Mutations in a nanobody against an orphan protein from Reinekea, candidate by candidate

The target is an orphan protein from Reinekea, and the sequence shown may be one domain of it.

Target: MNRIGLGSLIMTSVILCACASDPVMETADNETSTPQVPSVIFLQYLNQQAPILICNQDPQVACLNMPTSLCQASVQASAERCGPELLKAWPASFAENQANATRYAQEYRNCLLQDWVDEYGLQTARLEACGIQLPPSSESTP

Starting nanobody, with both chains numbered sequentially from their first residue: QVQLVESGGGLVQPGRSLRLSCAASGYTVSRGFSAWYRQAPGKQRELVASITRRGTLNYADSVKGRFTISRDNGKNTVYLQMNSLKPEDTAVYYCNVNLGQYWGQGTQVTVSS

Structure prediction before any mutation:
């Protein structure tokens, strides 16, 4: 669709419910014929929007009760550390659909929050008290 | 329960130095994020300096080269060394740990011209 709707995708980083299969593949009817988004461009979009979307519009992050300026500075700093790692894990491009936008926005958000745990010592219990459950950082299969 | 006690503020002449201390209990400063903020009358509270769990330092442009944040793990204390003080540094200085979760009561720094 359009990239302006991605703000609502981050708000819905709420679970469309942990689907048993990758939700992206369920829209495969358009995947090969839909426009492709370069991952670098999507990351640039996320970096530009993240201070507002994470710090002002994410209720789970608001629950952490961080000063807004600290949150925004931390998002920017964590994004600089996360960007290279995300690009290594992401394909060079992906089909432009809501399932992909949701997936990669959630991976971006998870990287920022994990960076707050690793770099800033934010306790995982504090995240959990606000309804944030990060994937295990070392349990990935590959 | 976390408690933060700031000390070291006062009235000083321009060009002089002060060292602020923030003694923490219930929170281990070496394992987390610590910061100094300041608020001048009629202004918003602003970040002055921070130190992350891994030791990464950050400073506001207005204080770079004059202020130094540090911590002493044995005393569980965070410091702000303030050199070459200027009247515009006059503010209440607040210690903060754990990404905004815990704040001290503040200590007044006044640099009289």
């Amino acid at each position: 669709m359009n990239r302006i709707g991605l703000g609502s995708l981050i708000m819905t980083s709420v679970i469309l419910c942990a689907c048993a299969s990758d939700p992206v593949m369920e829209t495969a009817d358009n995947e090969t014929s839909t426009p492709q988004v370069p991952s670098v461009i999507f990351l640039q979009y996320l970096n530009q929007q993240a201070p507002i979307l994470i710090c002002n519009q994410d209720p789970q992050v608001a629950c952490l009760n961080m000063p807004t300026s600290l949150c925004q500075a931390s998002v920017q700093a964590s994004a600089e550390r996360c960007g290279p790692e995300l690009l290594k894990a992401w394909p060079a491009s992906f089909a432009e659909n809501q399932a992909n936008a949701t997936r990669y926005a959630q991976e971006y958000r998870n990287c920022l929050l994990q960076d707050w745990v690793d770099e800033y010592g934010l306790q995982t219990a504090r995240l959990e008290a606000c309804g944030i459950q990060l994937p295990p950082s070392s349990e990935s299969t590959p | 329960q976390v408690q933060l006690v700031e000390s070291g503020g006062g009235l000083v002449q321009p060009g002089r130095s002060l060292r602020l201390s923030c003694a923490a209990s219930g929170y281990t400063v070496s394992r987390g994020f610590s910061a100094w903020y300041r608020q001048a009358p009629g202004k918003q509270r602003e970040l002055v300096a921070s130190i992350t769990r891994r030791g990464t330092l950050n400073y506001a442009d207005s204080v770079k080269g004059r202020f130094t944040i540090s911590r002493d793990n044995g005393k569980n204390t965070v410091y702000l060394q303030m050199n070459s003080l200027k009247p515009e540094d006059t503010a209440v200085y607040y210690c903060n740990v754990n990404l905004g979760q815990y704040w001290g009561q503040g200590t007044q720094v006044t640099v009289s011209s």

Everything below is computed, not measured: a structure prediction model supplies the complexes, and its confidence in the interface is the basis for judging each sequence change.

The first candidate is T52H, made on the starting design, which is the running best for now. The prediction is that it makes the nanobody bind the target much worse. T52 sits in CDR2, where it hydrogen-bonds to the target's E119 and rests against E119 and Y120. With H52 the model no longer settles on a placement it trusts, so there are no new contacts to read. Histidine is bulkier than threonine and may not fit in the same space. The starting design stays.

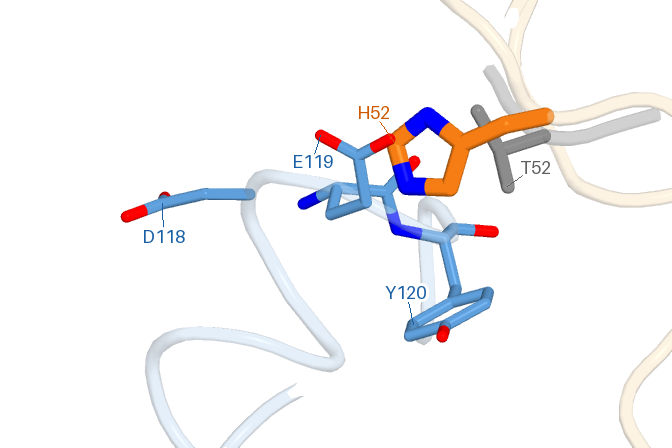
Close-up of T52H laid onto the earlier design's pose, with the old side chain in gray, the new one in orange and target residues D118, E119 and Y120 in blue. Throughout, dashed lines are the polar contacts of just the one model drawn; only those that persist from model to model count as bonds in the text.

Next is R54F, also in CDR2 and also on the starting design. It is expected to weaken the complex with the target by a large margin. R54 forms a salt bridge with the target's E119, hydrogen-bonds to the backbone of D118 and lies against both residues. Phenylalanine has no charge to offer these two acids, which may be what costs it in this version of the binder. The model gives no dependable pose for F54, so that remains a guess. The starting design stays.

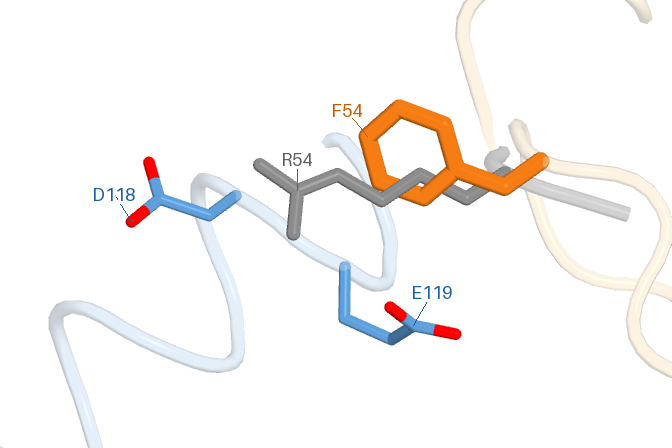
Close-up of R54F laid onto the earlier design's pose, with target residues D118 and E119.

The third candidate is L99P, and its predicted affinity for the target versus the running best is lower. L99 is in CDR3, in contact with a greasy group on the target: M66, L70, Y120 and L122. Its backbone also hydrogen-bonds to the target's R126. The predicted placement of the P99 version is too uncertain to compare contact by contact. A likely reason for the drop is that proline's smaller side chain covers less of that hydrophobic surface. The mutation is not carried forward.

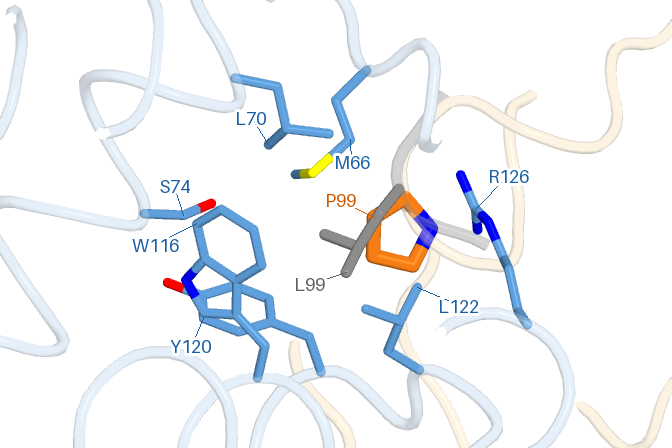
Close-up of L99P, with target residues M66, L70, S74, W116, Y120, L122 and R126.

F33W is evaluated next, and in the prediction it hurts binding badly. F33 belongs to CDR1. Its side chain touches the target's L70 and Y120, and its backbone pairs with the backbone of Y120. Tryptophan is aromatic too, but larger, so crowding is a reasonable suspicion. Again the model finds no placement it can stand behind, so the contacts cannot confirm it. The starting design is still the running best.

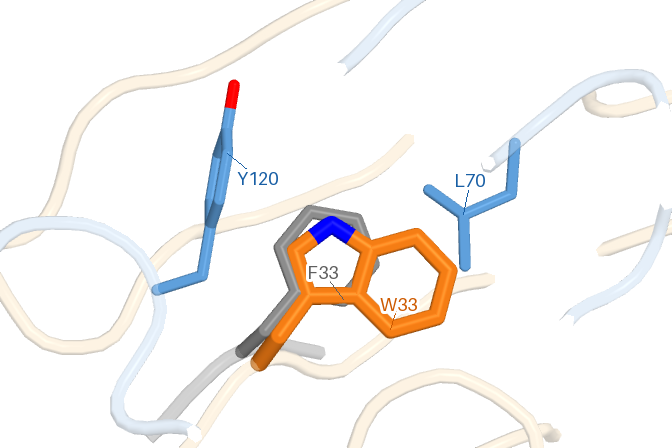
Close-up of F33W, with target residues L70 and Y120.

F33V takes the same CDR1 position in the other direction, to a smaller side chain. It is predicted to make the nanobody bind the target better. V33 keeps the contacts with L70 and Y120 and the backbone pairing with Y120. Around it, the binder's Y37 now touches the target's P67 and hydrogen-bonds to S69, and L47 reaches S69. There are losses as well: R53 no longer lies against Y120 and G121, and R54 drops its hydrogen bond to the backbone of D118. The smaller side chain may let the neighboring framework residues sit closer. The design with V33 becomes the running best.

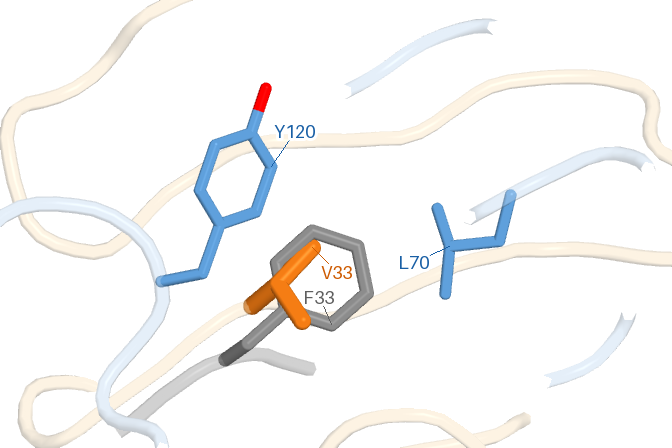
Close-up of F33V, with target residues L70 and Y120.

On top of V33 comes T56R, in CDR2. This mutation is expected to strengthen the complex with the target. T56 makes a single hydrogen bond to E119. R56 gives that up, but forms a salt bridge with the target's D115 and lies against A77 and E119. It also comes close to the target's R81, a like charge that should count against it, and the binder's R54 loses its contact with D118. The attraction to D115 probably outweighs the repulsion. R56 is carried forward with V33.

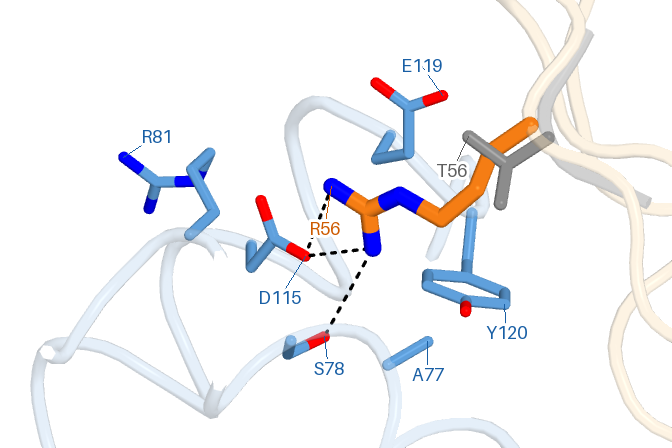
Close-up of T56R, with target residues A77, S78, R81, D115, E119 and Y120.

G32I is a CDR1 mutation, and its predicted affinity versus the running best is much lower. G32 lies near the target's Y120 and G121 and makes almost no contact with either. I32 does gain a contact with G121, but the salt bridge between the binder's R54 and the target's E119 disappears from the model. The added bulk may disturb the fit, though these contacts alone hardly account for so large a drop. G32 stays.

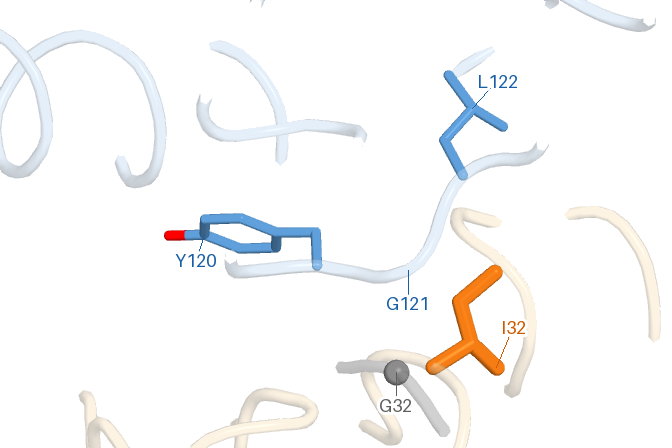
Close-up of G32I, with target residues Y120, G121 and L122.

R54F now returns, this time in a binder that already carries V33 and R56. In this background the mutation is predicted to help binding. Before it, R54 has a salt bridge with the target's E119, a backbone hydrogen bond to the same residue and packing against it. F54 keeps only the packing. On paper that is a loss, so the contacts don't explain the gain. One possibility is that R56, already paired with D115, makes a second positive charge less necessary, but V33 is also new since the first attempt and nothing here separates the two. F54 joins the running best.

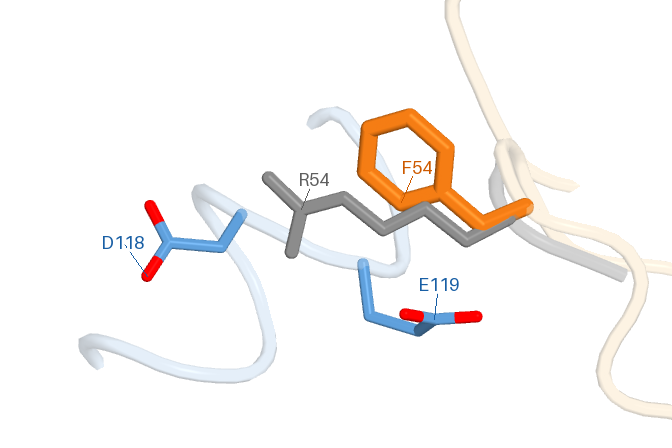
Close-up of R54F in the later design, with target residues D118 and E119.

G32R puts a long, charged side chain at the CDR1 glycine. The prediction is that it makes the nanobody bind the target worse. R32 finds partners of its own: it hydrogen-bonds to the backbone of G121 and touches G121 and Q123. In exchange, the binder's N98 loses its hydrogen bond to Q123. The new side chain may simply compete with N98 for that part of the target. The glycine is kept again.

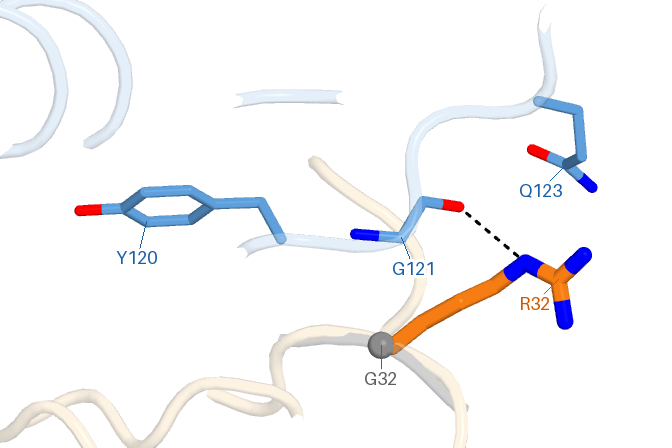
Close-up of G32R, with target residues Y120, G121 and Q123.

G100R, in CDR3, is expected to weaken the complex with the target severely. G100 only grazes the target's P67. R100 hydrogen-bonds to N65, through both its side chain and its backbone, and lies against N65 and P67, while F54 picks up a contact with D118. The price is paid elsewhere: V33 loses its backbone pairing with Y120, and Y37 loses its hydrogen bonds to S69 and to the backbone of L70. So large a side chain may push the neighboring contacts out of place. The mutation is dropped.

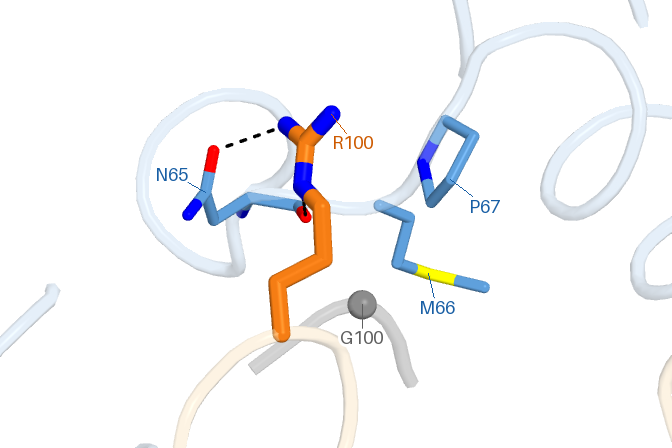
Close-up of G100R, with target residues N65, M66 and P67.

R56T reverses the earlier CDR2 change while V33 and F54 stay in place. Its predicted affinity versus the running best is much lower. R56 has the salt bridge with D115, a hydrogen bond to Y120 and contacts with A77 and E119, still with R81 uncomfortably near. T56 retains just a hydrogen bond to E119. Losing the charge opposite D115 is the likeliest reason, and it agrees with the gain seen when arginine first went in. R56 stays.

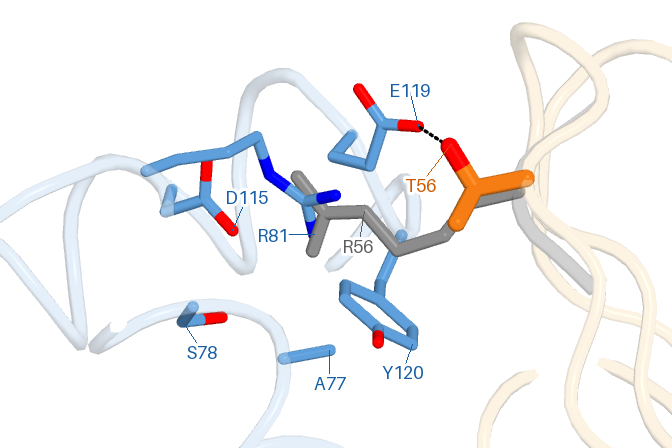
Close-up of R56T, with target residues A77, S78, R81, D115, E119 and Y120.

N96R is evaluated at the start of CDR3, and in the prediction it hurts binding a great deal. N96 is close to the target's L70 with hardly any contact. R96 lies against P67, but Y37 loses its hydrogen bonds to S69 and to the backbone of L70, and N98 loses the one to Q123. A bulky charged group beside a proline gains little, and it may be displacing its neighbors. The running best is unchanged.

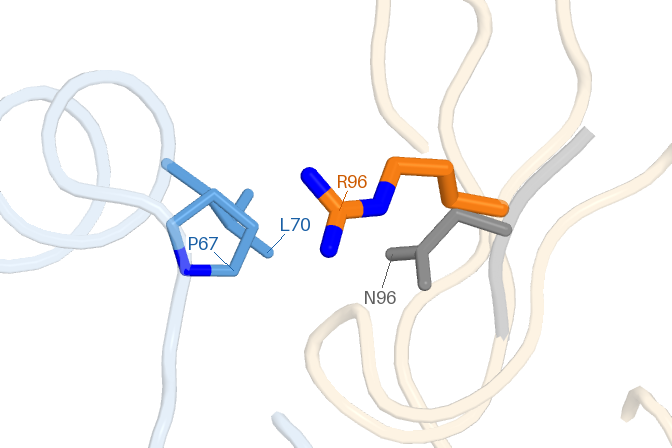
Close-up of N96R, with target residues P67 and L70.

L99F revisits the CDR3 leucine, and it is predicted to make the nanobody bind the target better. F99 keeps every contact L99 has, with M66, L70, Y120, L122 and the backbone hydrogen bond to R126, and adds S74 and W116. Nearby, A35 and Y37 now touch L70, and R56 gains a hydrogen bond to S78. A larger aromatic side chain plausibly fills this hydrophobic patch more fully. F99 is carried forward.

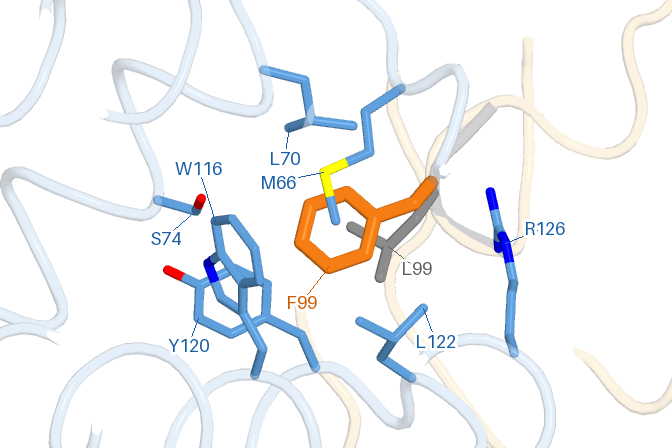
Close-up of L99F, with target residues M66, L70, S74, W116, Y120, L122 and R126.

R53T, in CDR2, is expected to weaken the complex with the target. R53 hydrogen-bonds to the backbone of D118, and its own backbone pairs with that of E119. T53 keeps the backbone pairing and adds a hydrogen bond to the backbone of E119, but no longer reaches D118. Threonine is shorter and uncharged, which may suit this acidic stretch less well. R53 stays.

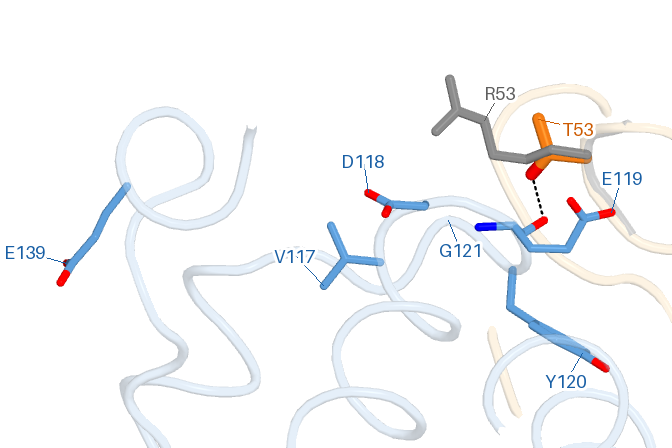
Close-up of R53T, with target residues V117, D118, E119, Y120, G121 and E139.

A35H, in CDR1, has a predicted affinity versus the running best that is much lower. A35 touches the target's L70, and H35 does too. The damage shows around it: Y37 leaves P67, L47 leaves L70, and R56 leaves A77. A larger, more polar side chain probably crowds this hydrophobic spot. Alanine is retained.

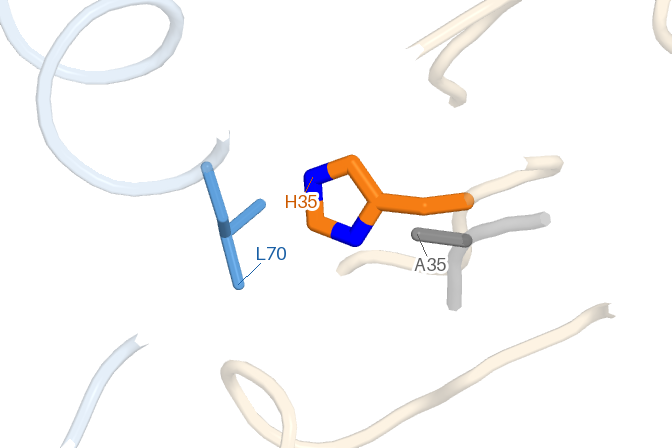
Close-up of A35H, with target residue L70.

N98P is evaluated in CDR3, and in the prediction it hurts binding. N98 hydrogen-bonds to the target's Q123 and, through its backbone, to R126. P98 has neither bond and touches L70 instead, while A35 and Y37 lose their contacts with L70 and R56 loses its hydrogen bond to S78. Proline's side chain has no polar group to offer Q123, which may be part of the cost. N98 stays.

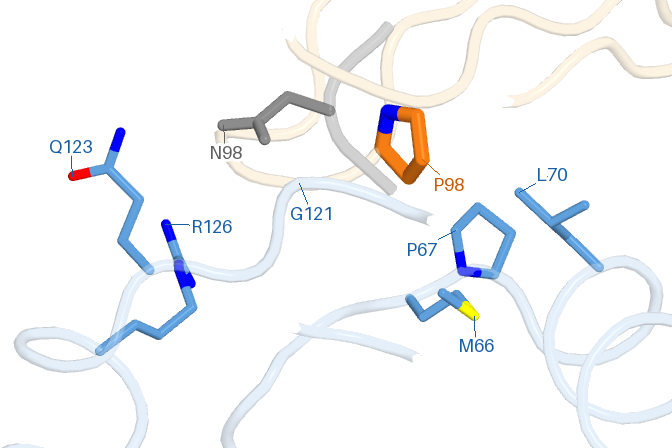
Close-up of N98P, with target residues M66, P67, L70, G121, Q123 and R126.

The best design overall is therefore the starting nanobody with F33V+T56R+R54F+L99F, predicted to bind the target far better than the start does.

Final nanobody: QVQLVESGGGLVQPGRSLRLSCAASGYTVSRGVSAWYRQAPGKQRELVASITRFGRLNYADSVKGRFTISRDNGKNTVYLQMNSLKPEDTAVYYCNVNFGQYWGQGTQVTVSS

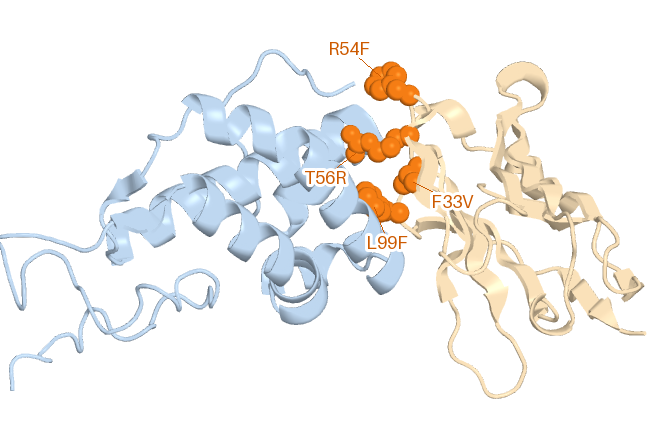
The whole final complex, with the target in pale blue, the binder in pale orange and the side chains that differ from the start as orange spheres.

So what does this target want from a binder? The predictions favor a large aromatic side chain at position 99, against M66, L70, S74, W116, Y120 and L122; phenylalanine does better there than leucine, and proline does worse. Beside it, position 33 favors a compact hydrophobic residue: valine is preferred to phenylalanine, and tryptophan fares badly. Position 35 favors staying small, at least compared with histidine.

In CDR2, position 56 favors arginine facing D115, despite R81 nearby, and this holds both when it is added and when it is removed. Arginine at 53 and threonine at 52 are each preferred to the one alternative tried. Position 54 calls for caution: phenylalanine loses in the starting design and wins once V33 and R56 are present, so its value depends on its surroundings. At 98, asparagine with its hydrogen bonds to Q123 and R126 is favored over proline.

What to avoid is bulk at the quiet positions. Isoleucine or arginine at 32, and arginine at 96 or 100, all make new contacts and are still predicted to bind worse, because a new contact is no bargain if its neighbors lose theirs. Y37, L47 and W103 also touch the target in the final model, but no mutation tests them.